# Mutating a minibinder against a DUF721 domain-containing protein

The target is a DUF721 domain-containing protein from Bacteroidota.

Target sequence: MIRRNAQKLGDVLEELLRLQQLDGRLYEKRLIKCFPEVVGQALAAHVTQLFITKGVLHITVNAAVIRQEMQLMRSRLIEQLNKAIGREVIQDIRLH

Starting binder: SKAKEDIDEMKKYVEENASDEEKKVYNLYIDALERTKKLAKDDPELMEELQKIVESAKEKIMN

The predicted pose of the binder on its target:
Amino acid sequence: MIRRNAQKLGDVLEELLRLQQLDGRLYEKRLIKCFPEVVGQALAAHVTQLFITKGVLHITVNAAVIRQEMQLMRSRLIEQLNKAIGREVIQDIRLH
Amino acid sequence: SKAKEDIDEMKKYVEENASDEEKKVYNLYIDALERTKKLAKDDPELMEELQKIVESAKEKIMN
Repeated sequence: MIRRNAQKLGDVLEELLRLQQLDGRLYEKRLIKCFPEVVGQALAAHVTQLFITKGVLHITVNAAVIRQEMQLMRSRLIEQLNKAIGREVIQDIRLH
Repeated sequence: SKAKEDIDEMKKYVEENASDEEKKVYNLYIDALERTKKLAKDDPELMEELQKIVESAKEKIMN
């Protein structure tokens, strides 16, 4: 079946959008992988769950003192994590 | 790898068959595919997903 040029370009644009979503997931995985190196092994040892949803990094911490310490440094963590990846992967951190 | 072969096929097809304006769009997409392949090389699950994207794009560009 012969396809029109406009339809072919539109189809490729749709594939580009799918590729951009995949790239986002790849950068999120890299951020999670580098997290212990950025925050330090001592703090990372207290993290029991770590995931990203809609640009928010969710951190579950098993000690209240450590959780409060991370709350105080939220803005620095966002900047350091994004800088380690080289792009703006997350916009916010939620502690639990 | 299959993804590399498909990407190389698309590059050749675009060079031989696309207008200058189409090349601008298609080559940007192909360059993005190559960058994503490098990022995903150590992640088999995401590489499999990339392979599906590449196969779909190959069909749409070359057919």

All structures and binding effects described here are predicted, not measured.

## Round 1

Predicted affinity for L to E at position 39: an improvement over the starting design. On the binder's second helix, leucine rests against target Y27. Glutamate hydrogen-bonds to that tyrosine and forms a salt bridge with target R30, which probably makes better use of these polar neighbors. This variant becomes the incumbent.

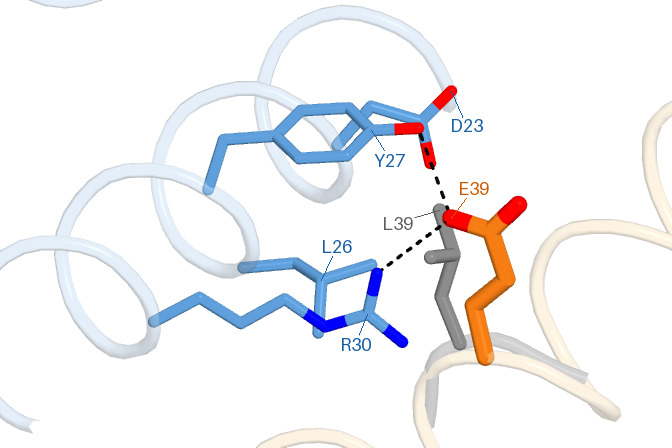
L to E at binder position 39 with target D23, L26, Y27 and R30; close-ups show old side chains in gray, new ones in orange and target residues in blue. Each close-up shows one of several predicted models, with close polar atoms joined by dashes; the description keeps to bonds found in a majority of the models.

## Round 2

Y to F at position 29 and A to M at position 40 on the binder: predicted binding rises sharply, and both mutations join the incumbent. Without the hydroxyl, binder F29 keeps target V12, E15 and L16 but leaves L19. Farther along helix 2, alanine only grazes target L26, whereas methionine lies against both L22 and L26. Better hydrophobic packing plausibly outweighs the polar contacts lost, including the salt bridge to target R30, though neither mutation can be credited alone.

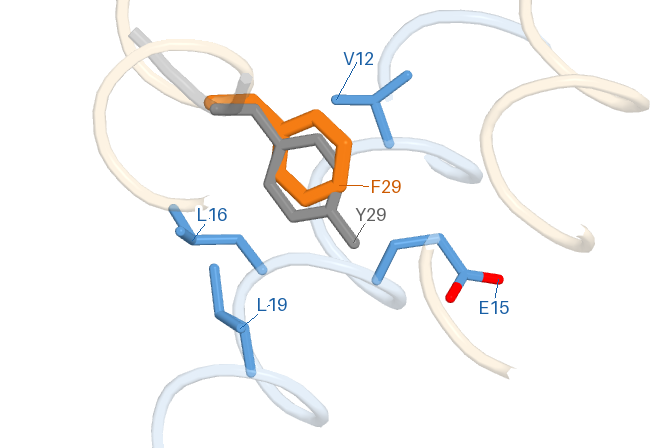
Y to F at binder position 29, with target V12, E15, L16 and L19.

## Round 3

Introduced into the incumbent, E to V at position 22 and E to A at position 39 produce no net change in predicted binding, and are not kept. Valine makes fuller contact with target L9. Alanine gives up hydrogen bonds to target Y27 and R30, but also removes a negative charge near target D23. The gains and losses may cancel.

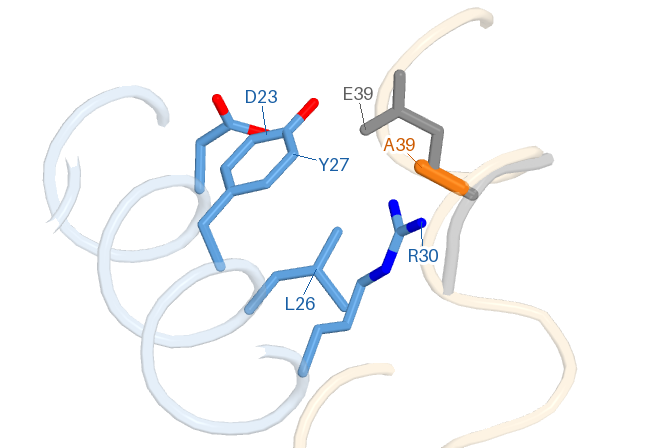
E to A at binder position 39, with target D23, L26, Y27 and R30.

## Round 4

With R to V at position 35, the modelled interaction is essentially unaffected, and the incumbent stays. This helix 2 arginine only brushes target D23, and valine makes no lasting contact, so there seems to be little at stake.

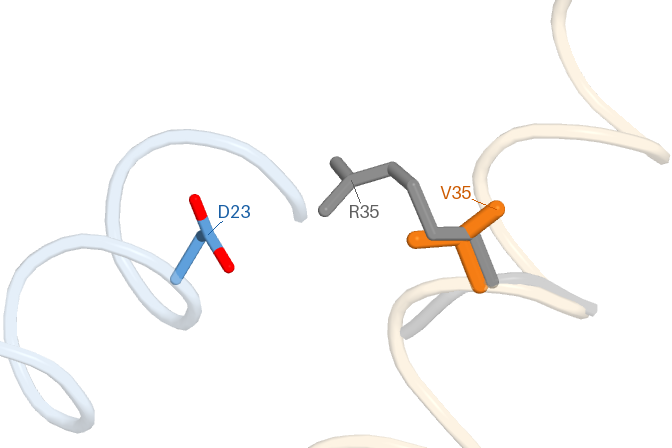
R to V at binder position 35, near target D23.

## Round 5

Predicted affinity for M to Y at position 40: a decline from the incumbent. Tyrosine still meets target L22 and L26 and adds hydrogen bonds to the backbone of L22 and D23. However, binder L50 loses target L22, and binder E39 loses its backbone hydrogen bond to target R30. The rigid ring may disturb neighbors that flexible methionine accommodates. Methionine stays.

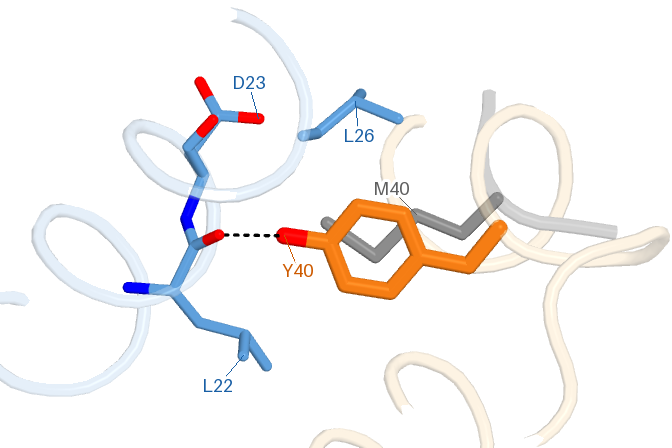
M to Y at binder position 40, with target L22, D23 and L26.

## Round 6

K to P at position 52 on the binder: computed binding falls steeply, and the mutation is dropped. Lysine hardly reaches target R18, and proline has no stable target contact. Proline lacks the backbone NH that a helix needs, so it probably distorts helix 3. Consistent with that, binder L46 loses target R25 and binder I53 loses target L22.

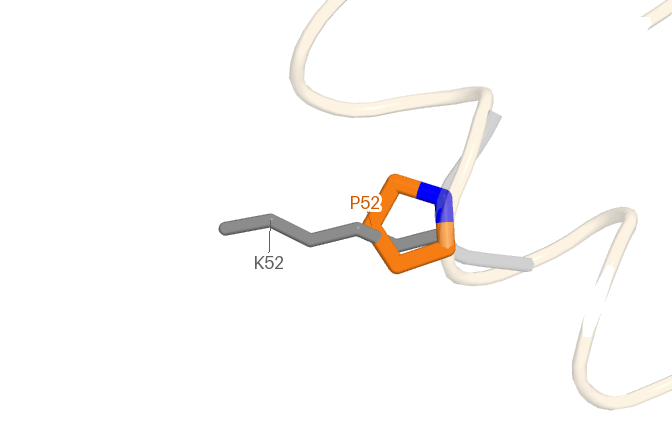
K to P at binder position 52, with the old binder overlaid on the new pose and no target residue close enough to draw.

## Round 7

Introduced together, E to Y at position 39 and K to R at position 60 produce a loss in predicted binding, so neither is kept. Tyrosine trades the hydrogen bonds to target Y27 and R30 for contact with L26. On helix 3, arginine keeps lysine's salt bridge to target E15 and adds others to D11 and E14. Extra salt bridges thus do not guarantee a better prediction, although either mutation could be responsible.

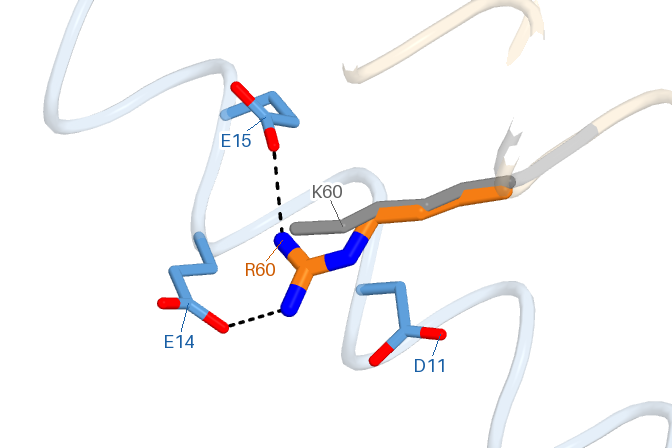
K to R at binder position 60, with target D11, E14 and E15.

## Round 8

With N to T at position 17, the predicted interaction is about the same. Neither side chain at this helix 1 site holds a contact with the target, which likely explains the indifference. The incumbent stands.

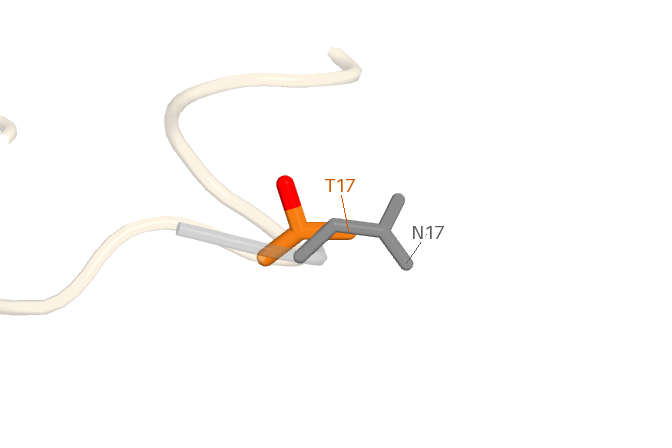
N to T at binder position 17, with no target residue near enough to show.

## Round 9

Expected affinity for Y to L at position 26: no real departure from the incumbent, which is retained. On helix 2, tyrosine covers target L9 and V12, while leucine reaches only V12. Binder K60 meanwhile gains a salt bridge to target E14. A smaller hydrophobic side chain appears adequate here.

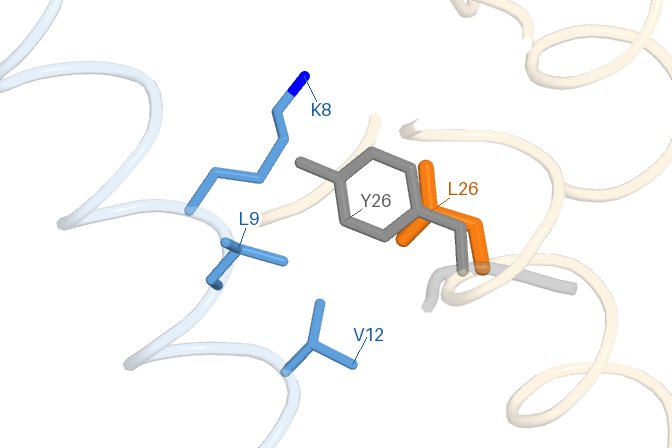
Y to L at binder position 26, with target K8, L9 and V12.

## Round 10

L to M at position 46 and S to I at position 56 on the binder: predicted binding is flat, and neither helix 3 mutation is adopted. Methionine keeps leucine's contacts with target R25, L26 and K29 and adds L22. Isoleucine replaces serine's hydrogen bond to target E15 with packing, and the salt bridge from binder K60 moves from target E15 to D11. These look like roughly even exchanges.

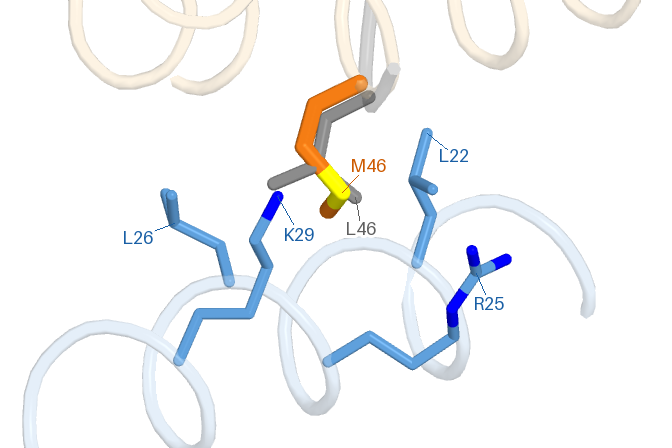
L to M at binder position 46, with target L22, R25, L26 and K29.

## Round 11

Introduced into the incumbent, I to K at position 53 produces a large loss in modelled binding. From helix 3, isoleucine sits against target R18 and L22. Lysine touches both and L19 too, but brings a positive charge among leucines and beside an arginine. The likely costs are shedding its water and repelling that arginine. Isoleucine stays.

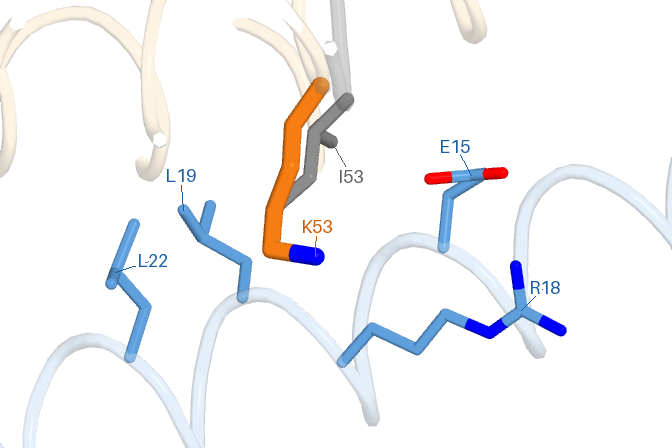
I to K at binder position 53, with target E15, R18, L19 and L22.

## Round 12

With L to F at position 33, the predicted interaction suffers, and leucine is retained. Both side chains reach from helix 2 to target L19, so the contacts do not explain the decline. The larger ring may simply fit less well.

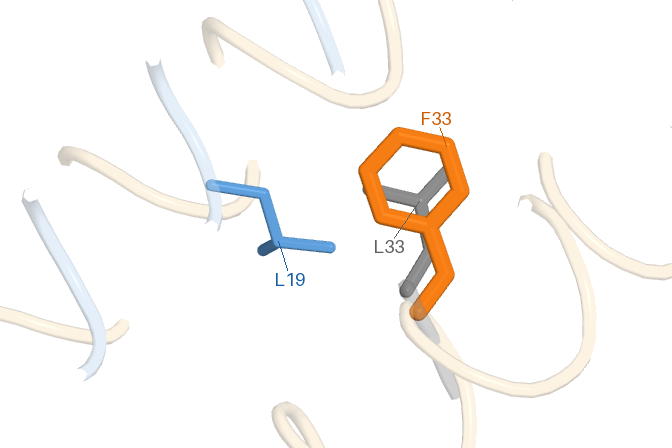
L to F at binder position 33, beside target L19.

## Round 13

Predicted affinity for M to F at position 40 with E to A at position 45: a steep decline, and both are discarded. In the incumbent, binder M40 contacts target L22 and L26, while binder E45, on helix 3, forms salt bridges with target R25 and K29. The variant cannot be placed reliably on the target, so its contacts are unknown. An awkward ring, as suspected in round 5, and the missing negative charge could each contribute.

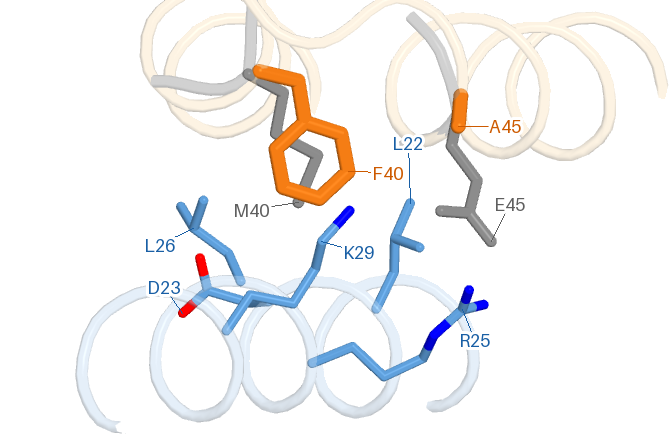
M to F at binder position 40 and E to A at position 45, overlaid on the earlier design's pose, with target L22, D23, R25, L26 and K29.

## Round 14

V to M at position 25 on the binder: computed binding is level with the incumbent, which stays. Valine on helix 2 touches target L9, and methionine extends to V12 as well, while binder K60 gains a salt bridge to target E14. The cost of ordering a longer side chain may offset the added contact.

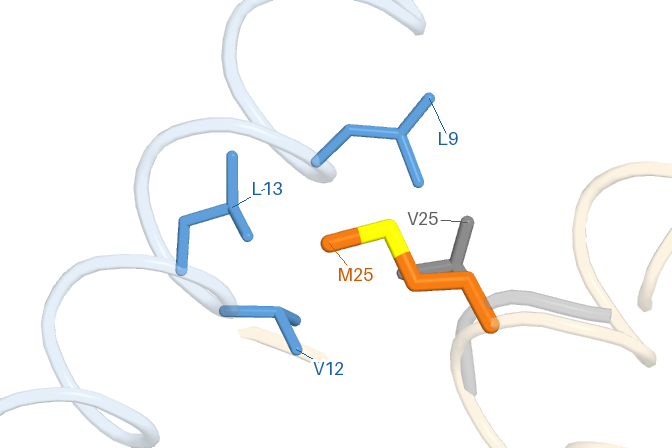
V to M at binder position 25, with target L9, V12 and L13.

## Round 15

Introduced together, Y to D at position 26 and F to K at position 29 weaken predicted binding and are not kept. The two rings cover target L9, V12, E15 and L16. Aspartate instead pairs with target R3, while lysine keeps V12, hydrogen-bonds to Q7 and forms a salt bridge with E15. Binder V25 also loses target L9, and binder E39 and S56 each lose a hydrogen bond. The new polar contacts apparently cannot make up for uncovering the hydrophobic patch.

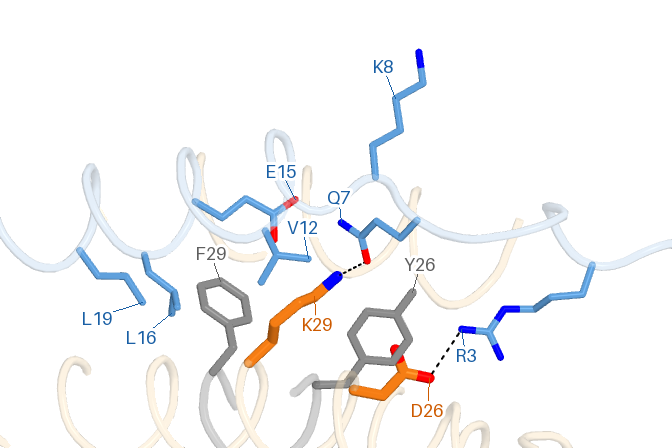
Y to D at binder position 26 and F to K at position 29, with target R3, Q7, K8, V12, E15, L16 and L19.

## Round 16

With I to F at position 53, the modelled interaction suffers, so the incumbent stands. Phenylalanine keeps target R18 but contacts E15 and L19 in place of L22. Binder S56 loses its hydrogen bond to target E15, and binder K60 leaves target D11, though binder E49 gains a salt bridge to target R25. Taken with round 11, this suggests that the site is sensitive to shape as well as charge.

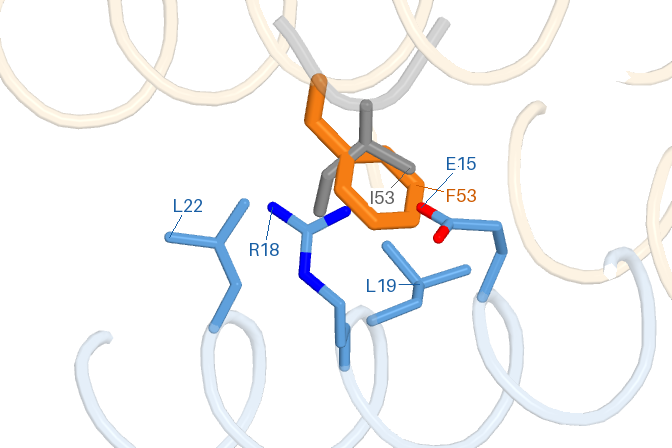
I to F at binder position 53, with target E15, R18, L19 and L22.

## Round 17

Expected affinity for K to L at position 52: no appreciable change, and lysine stays. Leucine gives up the glancing contact with target R18, while binder E49 gains a salt bridge to target R25. Lysine seems dispensable, supporting the idea that proline's damage in round 6 comes through the backbone.

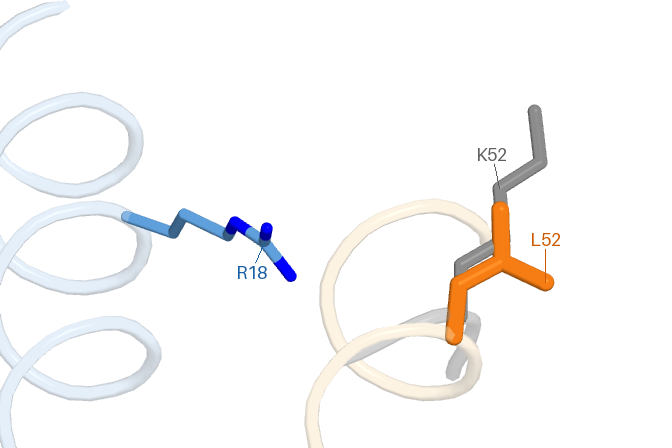
K to L at binder position 52, near target R18.

## Round 18

T to S at position 36 on the binder: predicted binding is up, and the variant becomes the incumbent. On helix 2, threonine leans on target L19, whereas serine hydrogen-bonds to target D23. Binder E39 regains its salt bridge with target R30 and no longer crowds the like charge of D23, which binder M40 now touches. Removing a methyl group may let this stretch of helix settle more favorably.

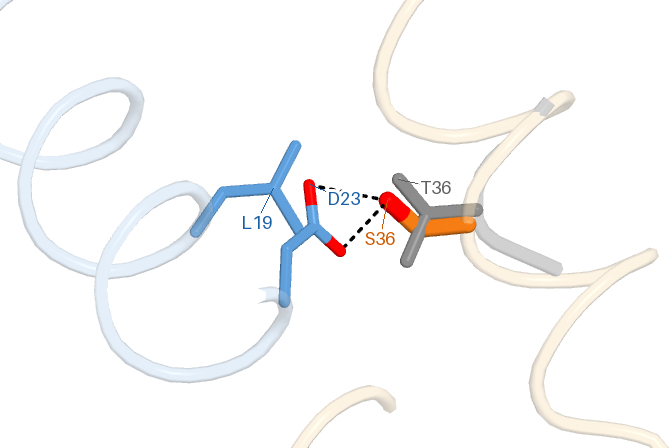
T to S at binder position 36, with target L19 and D23.

## The final design

The round 18 design is the best overall, with far better predicted binding than the start and a confidently modelled interface. It carries Y to F at position 29, T to S at position 36, L to E at position 39 and A to M at position 40.

Final binder: SKAKEDIDEMKKYVEENASDEEKKVYNLFIDALERSKKEMKDDPELMEELQKIVESAKEKIMN

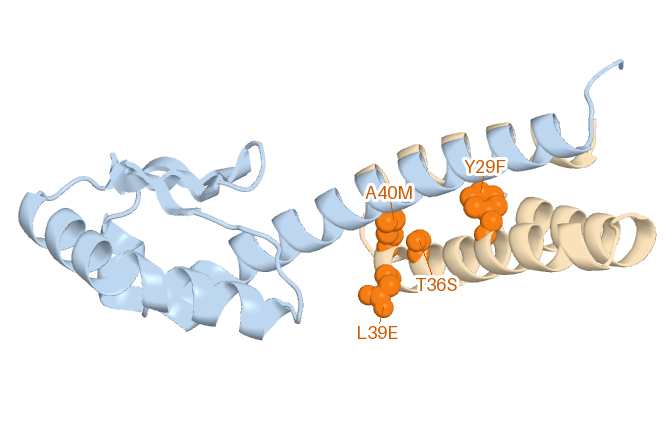
The whole final complex, with the target in pale blue, the binder in pale orange and side chains that differ from the start as orange spheres.

## What this target wants from a binder

The predictions favor a hydrophobic face on binder helices 2 and 3 that follows target L9, V12, L16, L19, L22 and L26. Binder V25, Y26, F29 and I61 cover one end, L33 and I53 the middle, and M40, L46 and L50 the other end. The largest predicted gain comes from phenylalanine at 29 and methionine at 40 together. Positions 33, 40 and 53 fare best with nonaromatic hydrophobic side chains, while 25 tolerates methionine and 26 tolerates leucine.

Around that face, the models favor matched polar partners: a small serine at binder position 36 for target D23, and glutamate at 39 for target R30. The final model also pairs binder D43 with target K29, binder E45 with target R25 and K29, and binder S56 and K60 with target E15, though no round isolates their contributions.

The predictions argue against aromatic rings at binder positions 33, 40 and 53, lysine at 53, charges at 26 and 29 together, and proline at 52 within helix 3. Added hydrogen bonds and salt bridges do not reliably improve predicted binding, especially when they come at the expense of hydrophobic fit.